# Binding an exposed strand on an ImmA/IrrE family metallo-endopeptidase

An exposed β-strand poses a double chemical problem. Its backbone needs hydrogen-bond partners in the correct register, while the side chains around it, some greasy and some charged, need neighbours of suitable shape and polarity. The target here, an ImmA/IrrE family metallo-endopeptidase from Aerococcaceae, presented such a site to a 70-residue minibinder.

Target sequence: MRYETIEKAVEKAFKLAESYEPYKIAKNNDVDILDIPLDFDTFGMTIRNHRHSSIILNSLIHENLREFVLCHELGHIFLHKQASTPFMRSVGAPSQVLKIEAEANRFAFELLRNQYEELDFMTKDQIVDYFQLPKYMKDYI

Starting binder: MKNLTKKERIKEIVKKGIEALEIAVELGIDKERAEELIDILKNVDKAKELDEGAIEVKNEKGETIEIRIH

Co-folded model of the target and the binder:
Amino acid sequence: MRYETIEKAVEKAFKLAESYEPYKIAKNNDVDILDIPLDFDTFGMTIRNHRHSSIILNSLIHENLREFVLCHELGHIFLHKQASTPFMRSVGAPSQVLKIEAEANRFAFELLRNQYEELDFMTKDQIVDYFQLPKYMKDYI
Amino acid sequence: MKNLTKKERIKEIVKKGIEALEIAVELGIDKERAEELIDILKNVDKAKELDEGAIEVKNEKGETIEIRIH
């Protein structure tokens, strides 16, 4: 199985929702989002079956980071849906990148760049600082 | 402090998530969705570990549901 290119996946997400806004994309793709407080240093939880995905986002994290986390999870939905067997999903820490997690990160930045034109005028350091991300995340911009 | 395995840590996070969802139900915040997620997550003690950050549960209809923690 081969993954779609990042640009094609973002284009597909946009065409289906007629928007780059991640909450609209989720709504149009049968993805429910709940923002609730979580007690641990956990960014969120994805609950997925064959037909439906729900994303719980930790309402206690910074709103910009929360938006990035949502875009990252949408990346899994659009890039990895056909490869949804358990061993194809990454569980690495955010600082560690498997191919699947790298693709989700690249999807997230591509989607956000299309949503926010001002990102084209920012350095990579400024972008990761804006989303409250570690410096190594620059590798995916 | 590492008193828990990764599977046990995921289960603890899910149980805390259930508590948060129950509060959301009590407050009427996304009540229907919160109730649906509680029903899915309440079987976490019977979950199978898939990999380091994900578990699998089955609902009453035998449908496989994947839960991933970030």

Every structure and outcome below was a computational prediction, with nothing measured at the bench.

At the start, the binder's third strand paired with the target's backbone between Phe43 and Arg48, and its first two helices covered target residues Leu34, Ile36, Ile47 and Ile56. Each trial was built on the best design so far, the incumbent, and compared with it.

## The helices and the entry to strand 3

Trial 1 made A20L in helix 1, where the binder's alanine grazed target Ile36 and Pro37. Predicted affinity decreased sharply. The variant could not be placed on the target with confidence, perhaps because leucine needed more room than this spot offered.

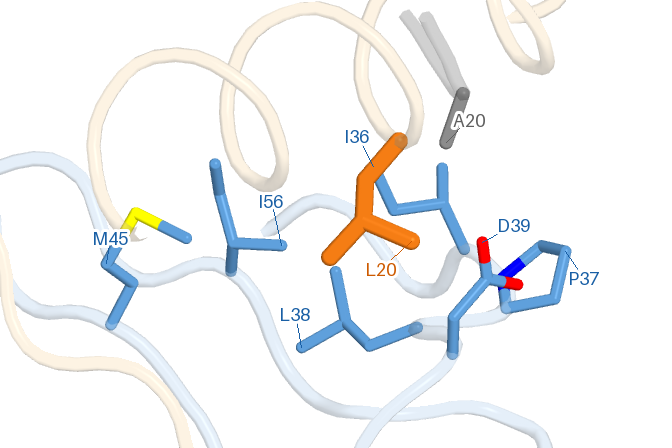
A20L laid onto the earlier pose near target Ile36 and Pro37, with the old side chain gray, the new one orange and target residues blue. Dashes in these pictures mark polar contacts in a single prediction; the discussion ignores those that don't recur across predictions.

Trial 2 made E63T in strand 3, replacing a glutamate that only brushed target Asn49. Predicted binding was about the same. Threonine found no lasting partner and the pose shifted, suggesting that the acid was dispensable.

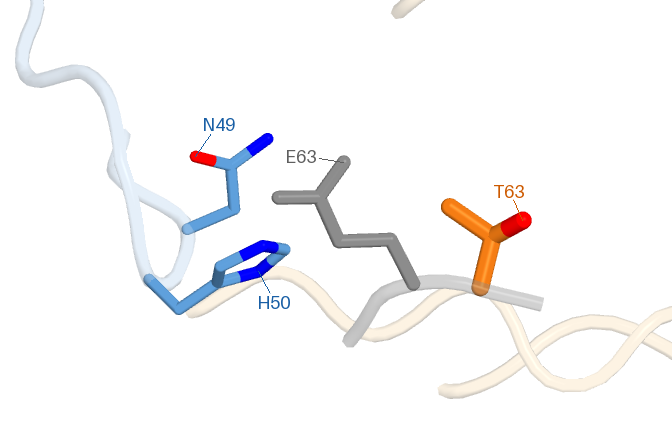
E63T near target Asn49 and His50.

Trial 3 replaced the same glutamate with lysine, E63K. This was expected to hurt, and no reliable pose emerged. A positive charge may have been unwelcome near target Arg51, although there were no dependable contacts to confirm it.

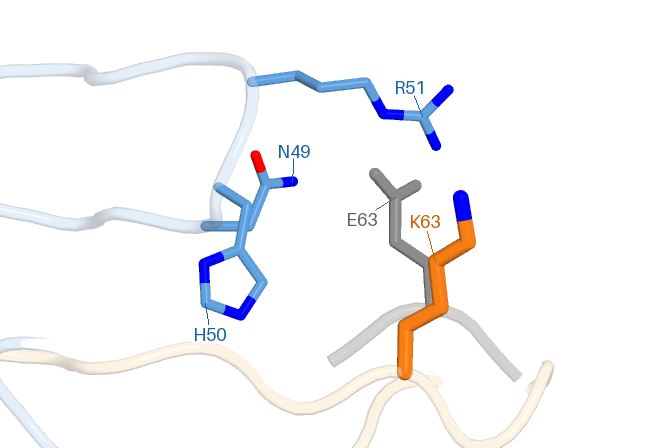
E63K near target Asn49, His50 and Arg51.

In trial 4, I40N removed a helix 2 isoleucine that rested on target Ile47. Predicted affinity was essentially unchanged. Asparagine made no persistent contact, but the binder shifted and its Leu21 reached Ile47, possibly making up the loss.

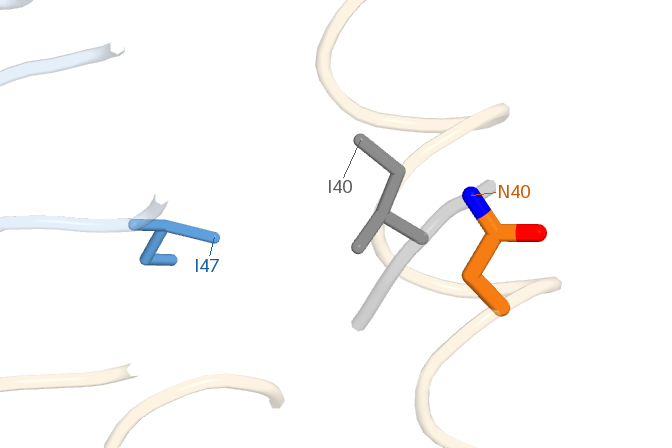
I40N beside target Ile47.

Trial 5 combined E12K+E63K. Binder Glu12, in helix 1, had no regular partner, and Glu63 lay at the fringe of target Asn49. Predicted binding held level. Neither lysine engaged the target, but in a shifted pose binder Lys16 formed a salt bridge with target Asp41. Since E63K alone had been unfavorable, E12K apparently offset it. The starting design remained the incumbent.

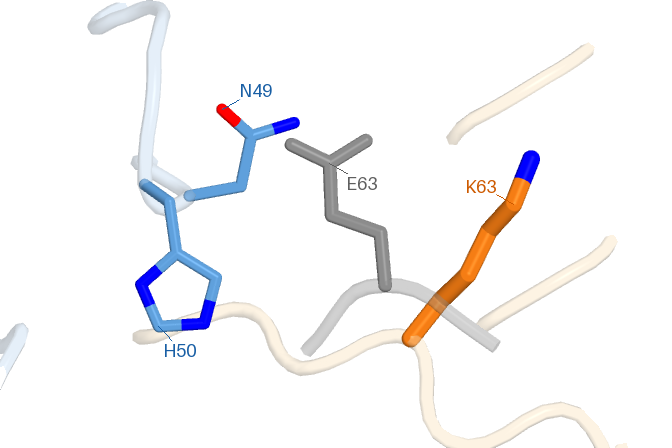
E63K, from the paired substitution, near target Asn49 and His50.

## The tip of strand 3 and helix 1

Trial 6 made H70I at the binder's C-terminus. The histidine had paired through its backbone with target Phe43 and Gly44, and hydrogen-bonded to target Glu73. Predicted affinity increased greatly, and H70I was carried forward. Isoleucine kept the backbone bond to Gly44 and nestled among target Phe43, Gly44, Met45, Thr46, Val69 and Glu73. Filling this partly nonpolar recess with a strand-favoring side chain probably outweighed the lost polar bonds.

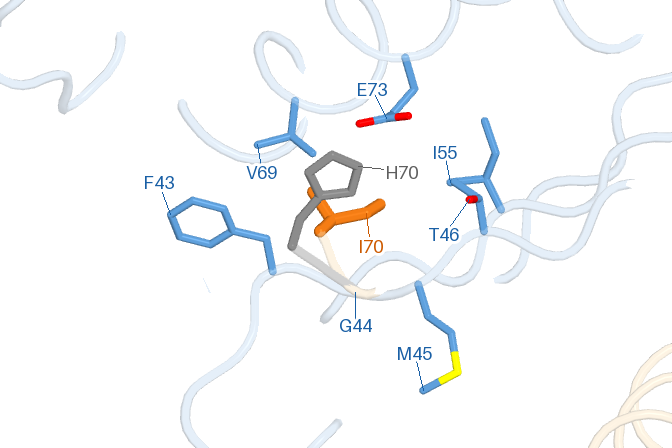
H70I among target Phe43, Gly44, Met45, Thr46, Val69 and Glu73.

Next door, trial 7 made I69A, shortening a side chain that lay against target Met45. Predicted binding was weaker. Alanine scarcely reached target Gly44 and Met45, and helix 2 lost its hold on target Leu34. A methyl group was probably too small to cover the methionine.

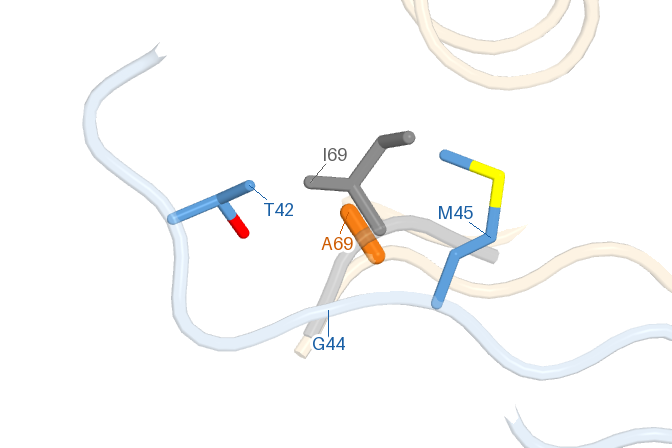
I69A near target Thr42, Gly44 and Met45.

Trial 8 made E12I, at the helix 1 glutamate that lacked a target partner. Predicted affinity increased, and this variant became the incumbent. Isoleucine had no consistent contact either, but the pose moved and binder Lys16 engaged target Asp41 and Thr42, as it had with E12K. Removing a negative charge may have let the helix approach this acidic loop, though that alone did not explain the gain.

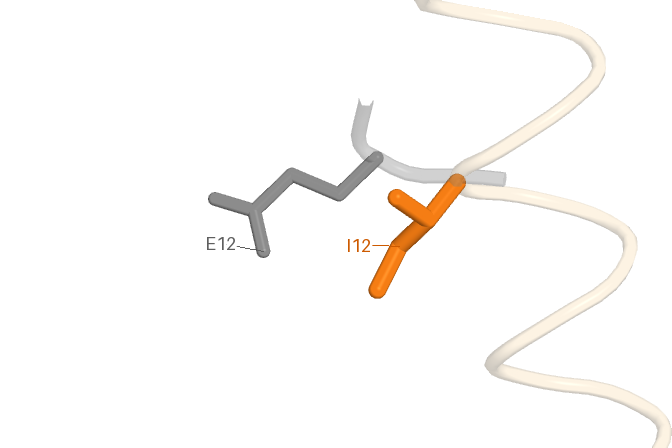
E12I, with no target residue close enough to be drawn.

## The paired strand and its surroundings

Trial 9 joined G53E+E66Q. Binder Gly53 sat in a loop without target contacts, while Glu66 held target Arg48 through both a backbone hydrogen bond and a salt bridge. Predicted affinity barely moved. The new glutamate found no partner, and glutamine kept the backbone pairing and hydrogen-bonded to Arg48, so a neutral polar group seemed adequate in this combination.

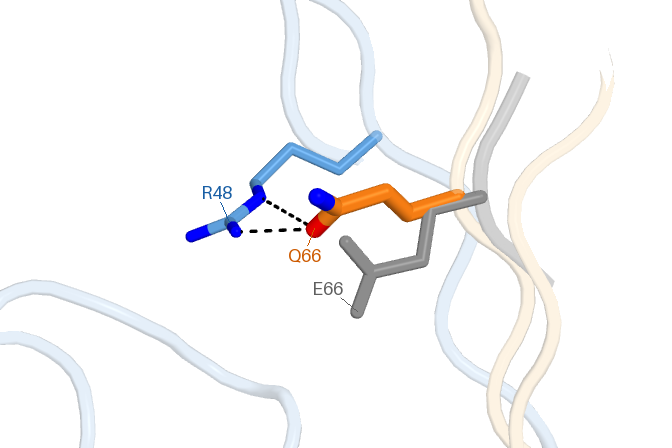
E66Q beside target Arg48.

Trial 10 made L21Y+I70L. Binder Leu21 had leaned on target Ile47, and Ile70 occupied the recess by target Val69. Predicted binding was much weaker. In a displaced pose, tyrosine met target Leu34 instead, while leucine kept the backbone pairing but lost packing against target Phe43 and Val69. Either the bulky ring or the altered branching could have been responsible.

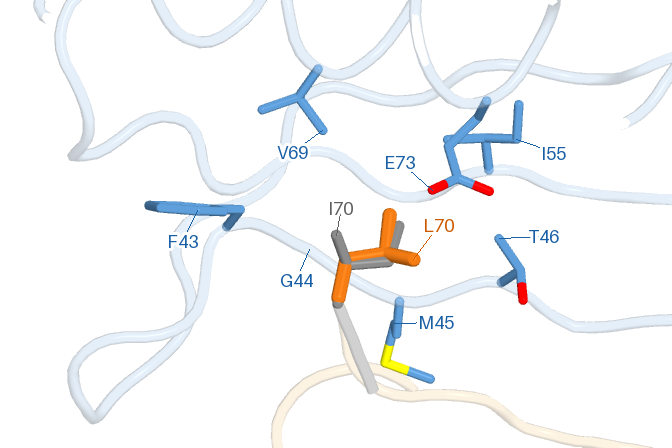
I70L near target Phe43, Gly44, Met45, Thr46, Val69 and Glu73.

In trial 11, R68M replaced a strand 3 arginine that paired with the backbone of target Thr46 and hydrogen-bonded to target Ser84. Predicted affinity decreased. Methionine preserved the pairing and settled against target Thr85 and Pro86, but that packing apparently did not repay the loss of a polar partner for Ser84.

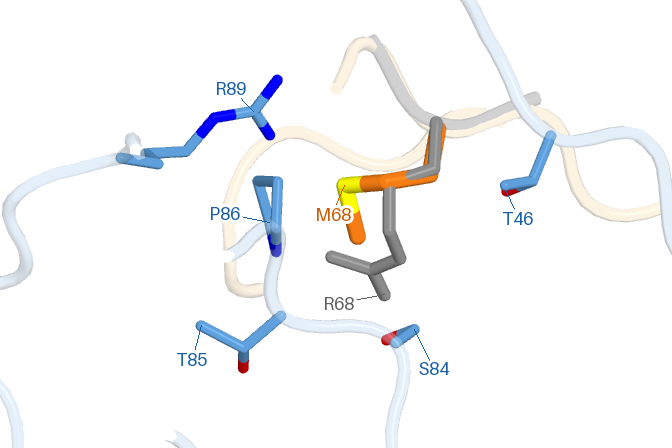
R68M near target Thr46, Ser84, Thr85 and Pro86.

Trial 12 returned to the isoleucine on target Met45 with I69Y. The substitution was expected to hurt. Tyrosine still touched Met45, while binder Lys16 and Arg33 lost their salt bridges to target Asp41 and Asp32. Together with the alanine result, this suggested that the position suited a medium-sized aliphatic group.

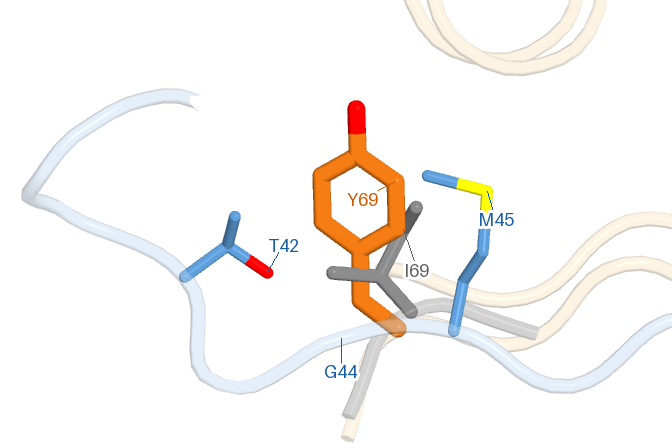
I69Y near target Thr42, Gly44 and Met45.

Trial 13 made E52M, at a binder loop glutamate with no stable target contact. Predicted affinity decreased steeply. Methionine reached target Val97 and Ile100, away from the main site. The contacts did not explain the penalty, but they showed that extra hydrophobic packing was no guarantee of a better prediction.

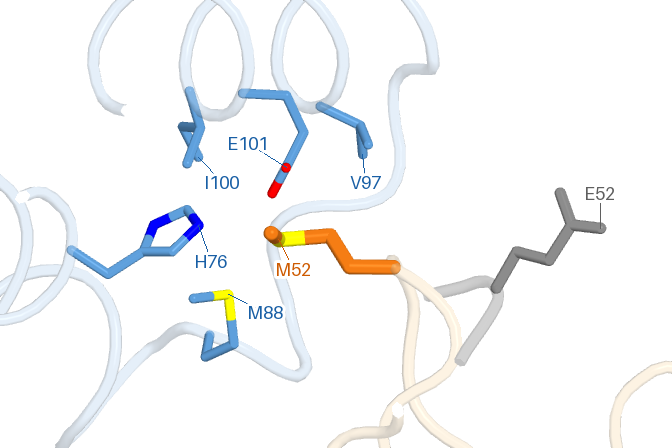
E52M near target Val97 and Ile100, with the old binder laid onto the new pose.

Trial 14 made I67H, where the binder's strand packed against target Ile47. Predicted binding was far weaker. Histidine touched target Met45 and Ile47 and hydrogen-bonded to the backbone of target Thr46. Burying a polar ring between greasy side chains probably cost more than that bond returned.

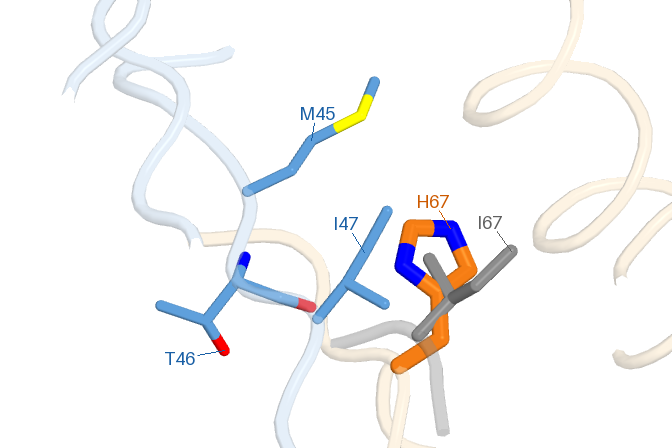
I67H against target Met45, Thr46 and Ile47.

Trial 15 tested E66L, at the glutamate salt-bridged to target Arg48. Predicted affinity decreased. Leucine retained only the backbone bond. Given that glutamine had been tolerated alongside G53E, the arginine seemed to need a polar partner more than a charged one.

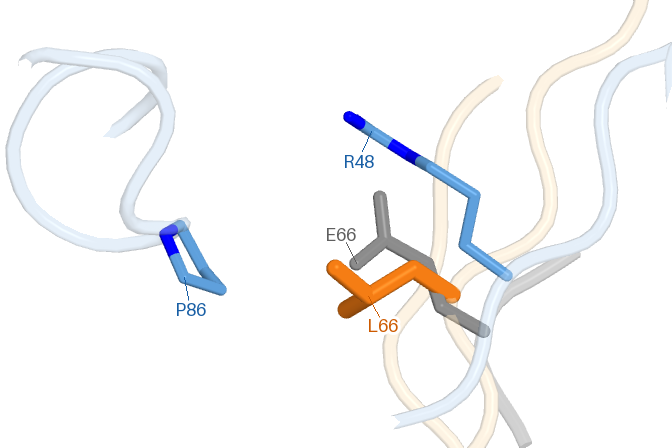
E66L near target Arg48 and Pro86.

Trial 16 combined G53N+I65Y, changing the contact-free loop glycine and a strand 3 isoleucine that skimmed target Ile47 and Arg48. Predicted binding was stronger, and both substitutions entered the incumbent. Tyrosine lay across target Ile47 and Asn49, while asparagine made no steady contact. The pose shifted, bringing binder Ile13 onto target Phe40 and breaking the salt bridge from binder Lys16. The ring's longer reach was a plausible cause, but neither substitution was tested alone.

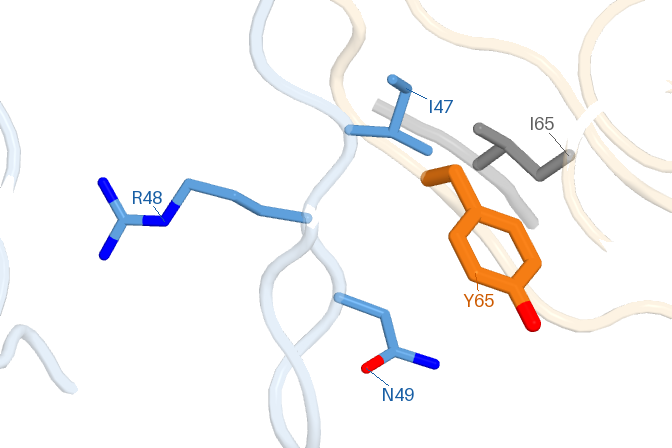
I65Y beside target Ile47, Arg48 and Asn49.

## The target-facing side of helix 1

Trial 17 made K16L, replacing a lysine that now rested on target Phe40. Predicted affinity stayed about level. Leucine merely grazed target Asp39, and binder Ile13 lost its contact with Phe40, so a greasier side chain brought no extra packing.

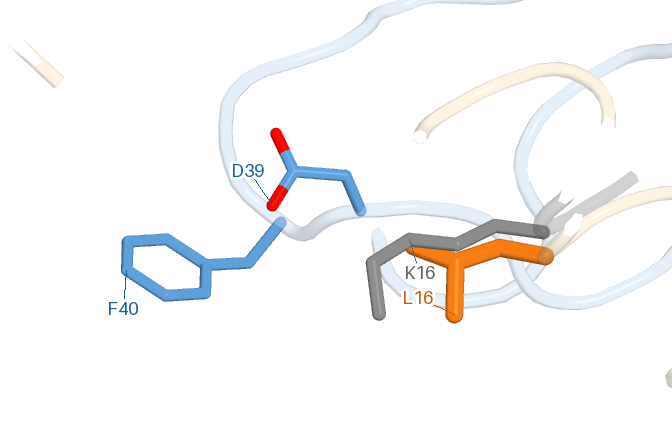
K16L near target Asp39 and Phe40.

Trial 18 paired G17A+D30E. Binder Gly17 had lightly touched target Leu38 and Met45, and the loop residue Asp30 had brushed target Leu34. The pair was expected neither to help nor to hurt. Alanine packed against Met45, while glutamate had no lasting contact. There was apparently room for a methyl group, but the incumbent was kept.

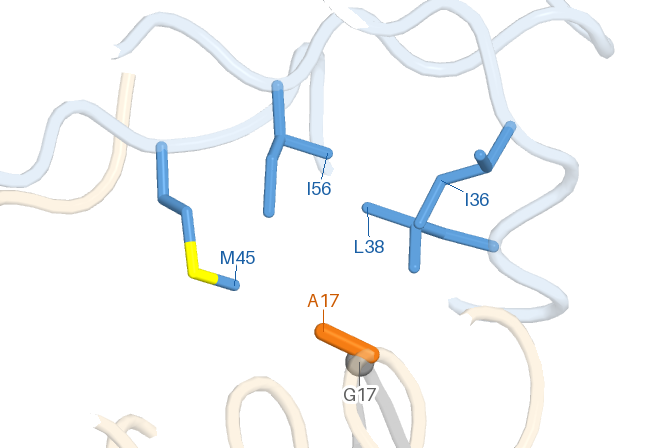
G17A near target Ile36, Leu38, Met45 and Ile56.

## The interface as a whole

The best design came from trial 16 and carried E12I+G53N+I65Y+H70I. Its predicted binding was much stronger than that of the start, and its interface was modelled with confidence.

Final binder: MKNLTKKERIKIIVKKGIEALEIAVELGIDKERAEELIDILKNVDKAKELDENAIEVKNEKGETYEIRII

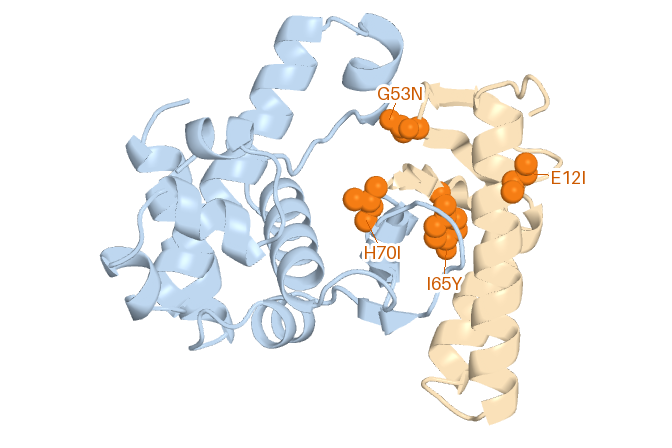
The final complex, with the target pale blue, the binder pale orange and side chains that differ from the start as orange spheres.

The predictions favored a binder strand whose positions 66, 68 and 70 paired with the backbone of target Arg48, Thr46 and Phe43–Gly44. Along it, they favored isoleucine at 70 to fill the recess, isoleucine at 67 and 69 toward target Ile47 and Met45, a polar partner for target Arg48 at 66, and arginine over methionine at 68. Tyrosine at 65 was favored in company with asparagine at 53.

The helices completed the modelled interface. Binder Ile12, Ile13 and Lys16 covered target Phe40, Ala20 and Leu21 met target Ile36, and Leu37 sat on target Leu34, Ile47 and Ile56, with binder Arg33 salt-bridged to target Asp32.

The predictions disfavored leucine at binder positions 20 and 66, methionine at 52, lysine at 63 on its own, histidine at 67, alanine or tyrosine at 69, and the L21Y+I70L pair. Overall, they favored closely fitted nonpolar side chains on the target's greasy patches, with polar partners kept along its polar rim.